The target is anthranilate synthase component II.

Target sequence: MTRVVFIDNFDSFTYNLVEYVSQHDGTETAVRRNTASLSEIEALDPDAIVISPGPGHPKNDRDVGVTMDVVSELSTEVPTLGVCLGLEAAVYAHGGTISRAPEPIHGKAFPVDHDGEGVYAGLEQGFRAGRYHSLVAESVPDCFAVTATTDHEGEELVMGVRHRAHPLECVQFHPESVLTGVGHDIIANFLDTVRGQ

Starting minibinder sequence: MKLHEKYELYMKKLRKKVIKEVAENVENEDELTFLEQLKRVFTESLEEFQDAVEESKEEDKDKVVEIHREKFIRRLGRLLDWFEYKTNQ

Every structure and every change in binding described here is a computed prediction, not a measurement.

What does D51->K do in the binder's second helix, where the aspartate has no steady contact with the target?

Predicted affinity increases, and the variant becomes the running best. The lysine has no steady partner either, so contacts do not explain the gain. The reversed charge may act at longer range.

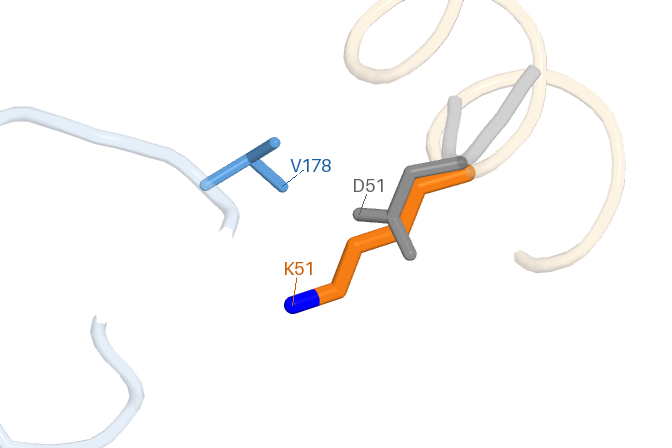
D51->K near target V178, with the old side chain in gray, the new one in orange and the target in blue. These views use one predicted model apiece and draw its polar contacts as dashes; the text goes by what most predictions agree on, which may be fewer bonds.

What happens with Q37->N and R40->Y in helix 2? Q37 rests on target P55, while R40 forms salt bridges with target D11 and E176, hydrogen-bonds to H174 and lies against F13 and Y132.

The variant ranks far lower than the running best, and no reliable complex is predicted. A neutral tyrosine cannot pair with two acids as arginine does, which is a likely cause, though the shorter side chain at 37 may contribute.

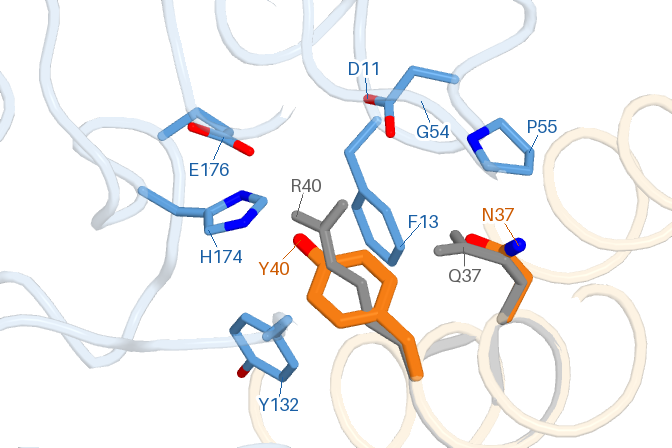
R40->Y and Q37->N, overlaid on the earlier pose, with target D11, F13, P55, Y132, H174 and E176.

How do E36->T and E44->L fare in the same helix? E36 hydrogen-bonds to target H106. E44 touches target F13 and hydrogen-bonds to Y132, S177 and the backbone of V178.

Predicted affinity decreases sharply, leaving the binder's placement uncertain. Leucine cannot make the hydrogen bonds of E44, and threonine may be too short to stand in for E36.

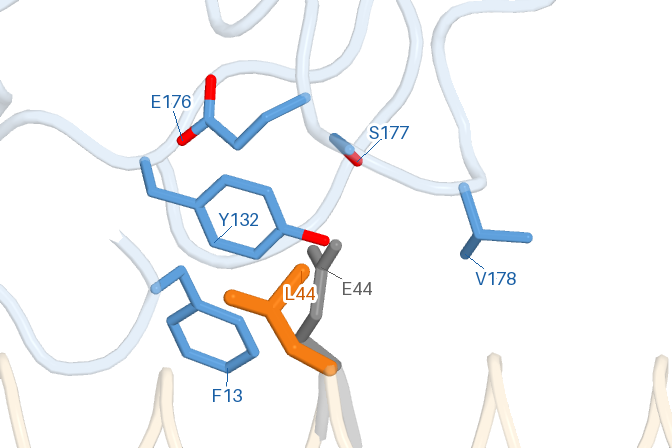
E44->L, overlaid on the earlier pose, with target F13, Y132, S177 and V178.

What about R78->N in helix 3, with N88->W in the loop beyond? R78 forms a salt bridge with target D8, hydrogen-bonds to the D11 backbone and touches S12 and Y15. N88 only grazes target R62.

This pair ranks far lower. N78 hydrogen-bonds to target R33 instead, and W88 finds no steady partner. Losing arginine's charge and reach probably outweighs the packing gained elsewhere, although the bulky tryptophan may also cost something.

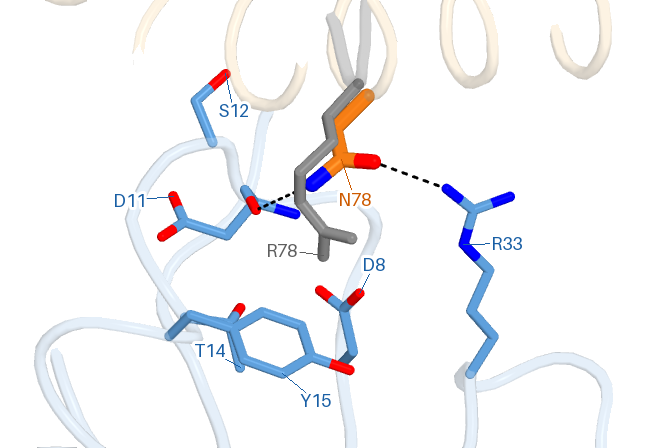
R78->N with target D8, D11, S12, Y15 and R33.

What follows from R40->M with L79->Q? R40 bridges target D11 and E176, and L79, in helix 3, brushes target S12.

There is a large decrease in predicted affinity, with no dependable bound structure. Methionine is long and flexible but uncharged, which again suggests that position 40 needs its charge. The polar substitution at 79 could also disturb the binder's own packing.

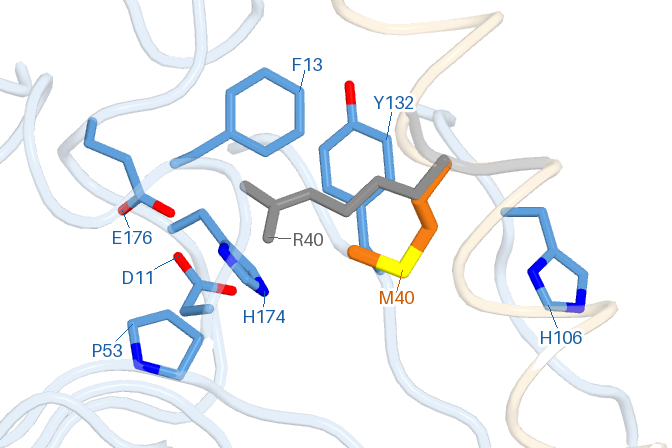
R40->M, overlaid on the earlier pose, with target D11, F13, Y132, H174 and E176.

How does helix 2 respond to L32->D and E48->H? L32 lightly touches target R100, while E48 hydrogen-bonds to target N16 and lies against V178.

The variant ranks much lower and cannot be placed on the target with confidence. Histidine may fail to reproduce glutamate's hydrogen bond, and aspartate tends to weaken helices, so either could be responsible.

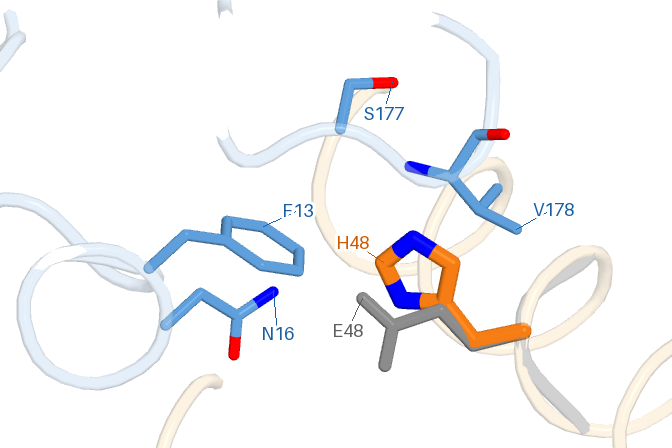
E48->H, overlaid on the earlier pose, with target F13, N16, S177 and V178.

What comes of Q37->I and N88->M, where the glutamine rests on target P55 and the asparagine skims target R62?

Predicted affinity decreases greatly. I37 still meets target P55, M88 has no steady contact, and binder R78 loses its packing against target Y15. These modest shifts do not readily explain so large a drop.

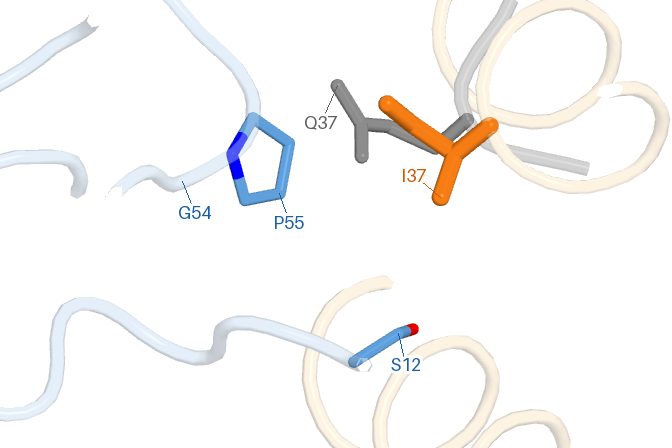
Q37->I with target S12, G54 and P55.

What does W82->L do alone? This helix 3 tryptophan lies against target F10 and P55 and hydrogen-bonds to D63.

It ranks far below the running best, and no convincing complex emerges. Here the loss belongs to a single substitution. Leucine is hydrophobic too, but lacks the broad ring and the NH donor that probably let tryptophan serve both nonpolar and polar partners.

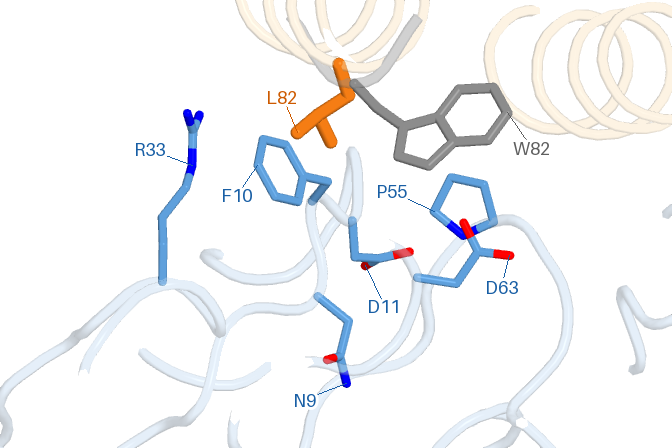
W82->L, overlaid on the earlier pose, with target F10, P55 and D63.

And Q37->W with K86->N? Q37 sits against target P55, and K86, in helix 3, forms a salt bridge with target D63.

Predicted affinity decreases steeply, and the binding arrangement is unresolved. Asparagine cannot keep the salt bridge, and tryptophan may fit poorly at 37, but the two effects cannot be separated.

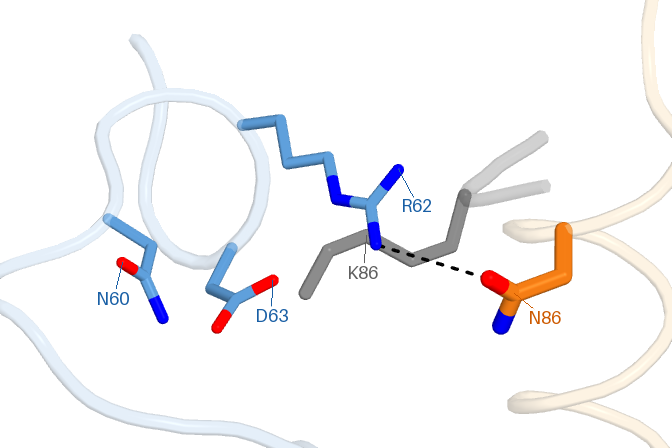
K86->N with target N60, R62 and D63.

What is the effect of K39->Q in helix 2 and R74->E in helix 3, where neither original residue steadily touches the target?

The variant ranks higher, so both substitutions join K51 in the running best. Q39 just reaches target H106, while E74 has no steady contact. That is little to explain the gain, which might instead reflect the binder's altered charge.

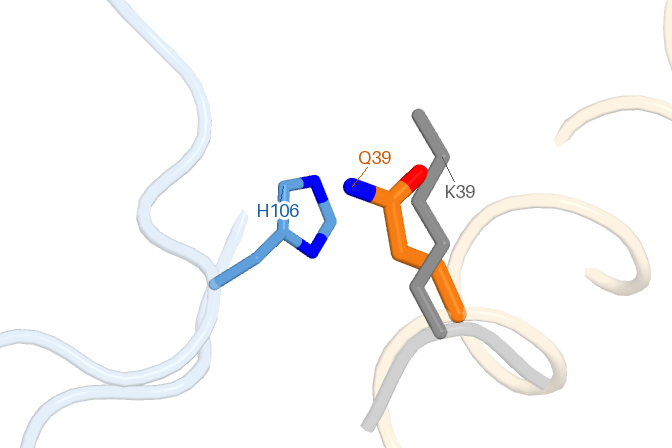
K39->Q with target H106.

How do V41->S in helix 2 and Q89->Y at the binder's tip compare? V41 grazes target S12 and F13, and Q89 makes a backbone hydrogen bond with target R62.

Predicted affinity decreases. S41 gains a hydrogen bond to target S12, but Y89 only brushes R62. The new bond may not repay the one lost at the tip, or the removal of valine's nonpolar surface.

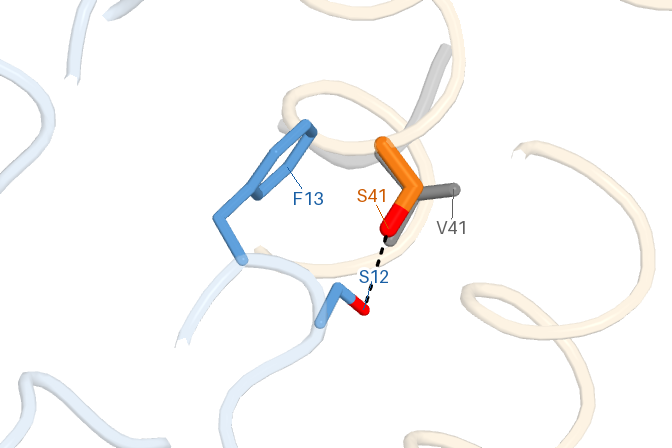
V41->S with target S12 and F13.

What about Y85->L in helix 3? The tyrosine lies against target F10, T35 and R62, and makes a backbone hydrogen bond with R62.

This variant ranks lower. Leucine keeps only the contact with target F10, suggesting that a larger, aromatic side chain is needed to span this patch.

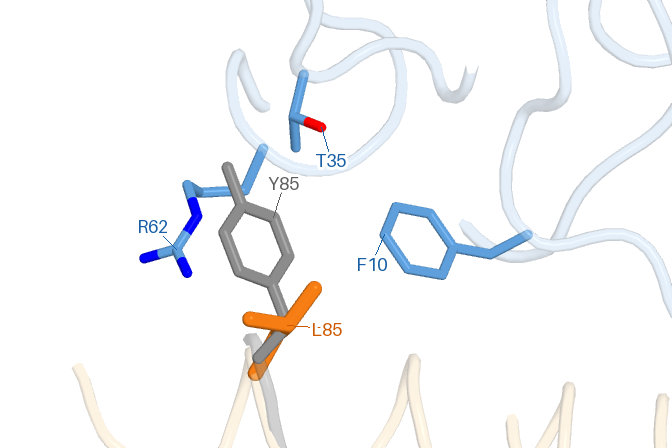
Y85->L with target F10, T35 and R62.

What if Y85->L comes with Q37->L, so that the residue resting on target P55 changes along with that tyrosine?

The decrease in predicted affinity is now large. L85 again touches only target F10. L37 still meets target P55, but binder T33 loses that contact, and binder E36 loses its bonds to target R100 and S134. Since Y85->L alone costs less, Q37->L appears to add to the damage, perhaps by shifting helix 2.

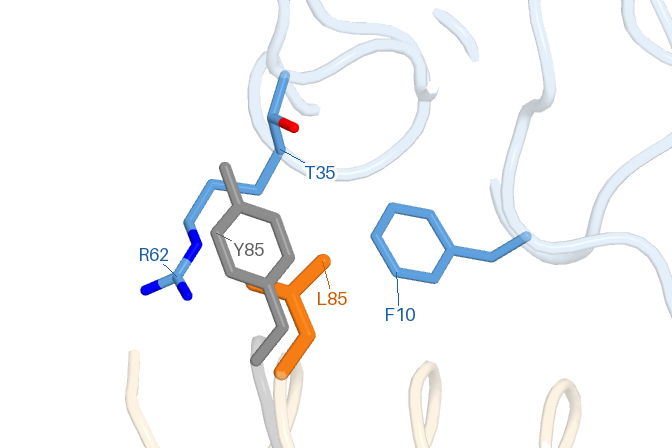
Y85->L in the paired variant, with target F10, T35 and R62.

What do R15->K and E47->L bring? R15, in helix 1, has no steady target contact. E47, in helix 2, hydrogen-bonds to target Y132 and touches L179.

Predicted affinity increases, and both are carried into the running best. L47 nestles against target V178 and L179, while binder T43 gains packing against target Y132 and binder E44 gains hydrogen bonds to Y132 and S177. K15 stays out of contact, so a better fit to the nonpolar patch is the likelier cause, though it is not isolated.

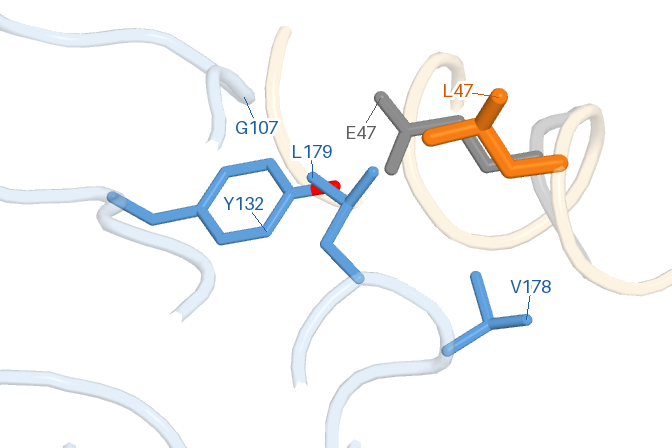
E47->L with target G107, Y132, V178 and L179.

How does L47->R fare alongside L32->A? L47 covers target V178 and L179, and L32 skims target R100.

The ranking is about the same, and the running best stays. A32 has no steady contact. R47 keeps both nonpolar contacts and hydrogen-bonds to target Y132 and the G107 backbone, while binder Q39 and T43 lose their packing. Arginine's long carbon chain may stand in for leucine, with gains and losses cancelling.

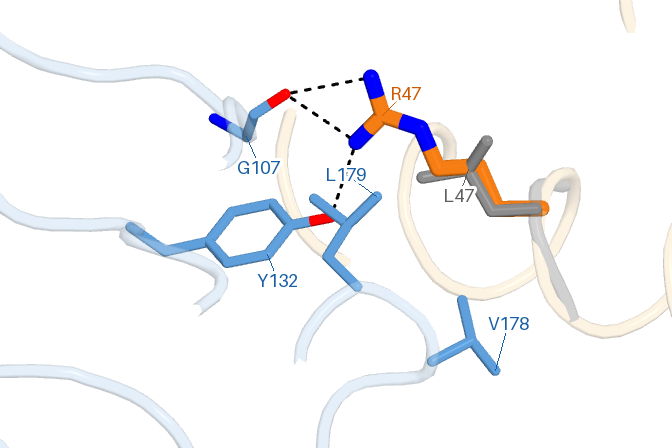
L47->R with target G107, Y132, V178 and L179.

What happens with T43->S, where the helix 2 threonine leans on target Y132?

Predicted affinity is essentially unchanged, and threonine is retained. Serine only just reaches the tyrosine, so the packing supplied by threonine's methyl group seems to matter little.

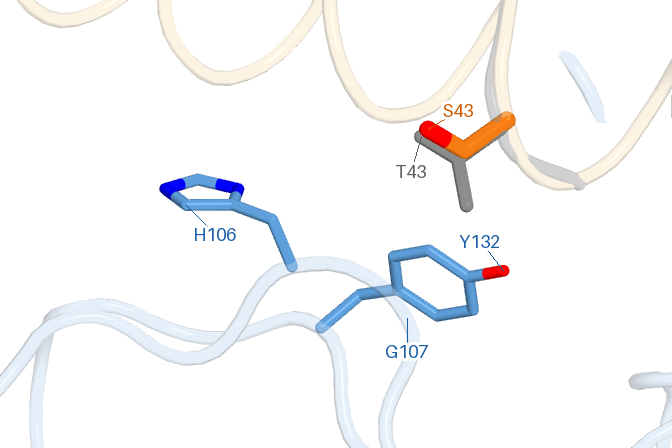
T43->S with target H106, G107 and Y132.

What does E31->S do at a helix 2 position with no steady target contact?

It ranks about level with the running best and is not kept. Serine has no steady partner either, consistent with a position outside the interface.

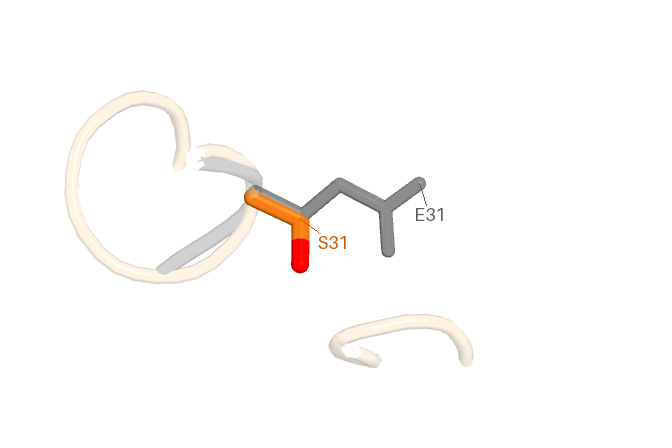
E31->S, with no target residue close enough to be drawn.

How do D81->E and Y85->V fare in helix 3? D81 forms a salt bridge with target R33, and Y85 spans target F10, T35 and R62.

Predicted affinity decreases. E81 keeps the salt bridge and also touches target F10, but V85 has no steady contact. Given the result of Y85->L, the missing ring is the probable cause.

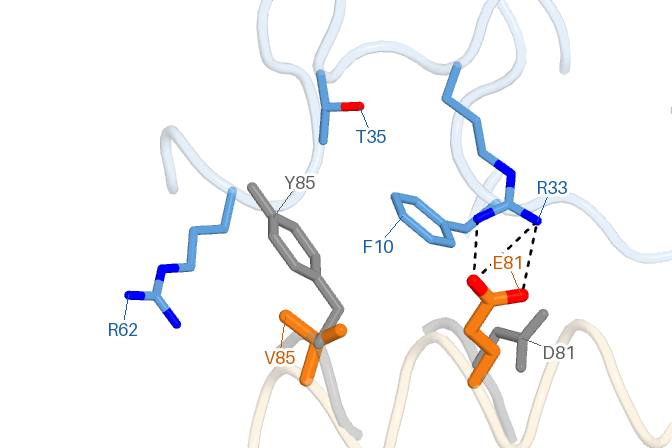
Y85->V and D81->E with target F10, R33, T35 and R62.

Which design ranks highest overall?

It carries R15->K, K39->Q, E47->L, D51->K and R74->E, ranks far higher than the start and has a confidently predicted interface.

Its sequence: MKLHEKYELYMKKLKKKVIKEVAENVENEDELTFLEQLQRVFTESLLEFQKAVEESKEEDKDKVVEIHREKFIERLGRLLDWFEYKTNQ

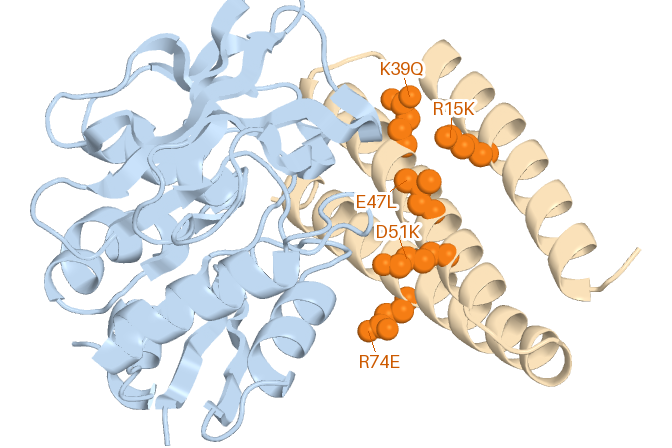
The final complex, with the target in pale blue, the binder in pale orange and the side chains that differ from the start as orange spheres.

What does this target want from a binder?

The predictions favor an interface carried by binder helices 2 and 3. On helix 2, they favor arginine at 40 to pair with target D11 and E176, glutamine at 37 against target P55, and glutamates at 36, 44 and 48 for polar bonds. Position 47 suits a side chain with enough nonpolar length to cover target V178 and L179. On helix 3, they favor the aromatic W82 and Y85 around target F10, with R78, D81 and K86 meeting the opposite charges of target D8, R33 and D63. The evidence is most direct for the two aromatics, since each is replaced alone.

The predictions argue against shrinking those rings, removing the charges at 40, 78 and 86, or replacing Q37, even with a hydrophobic residue that keeps its contact. Every increase in predicted affinity comes from substitutions at the edge of the interface or away from it, with these central residues left in place.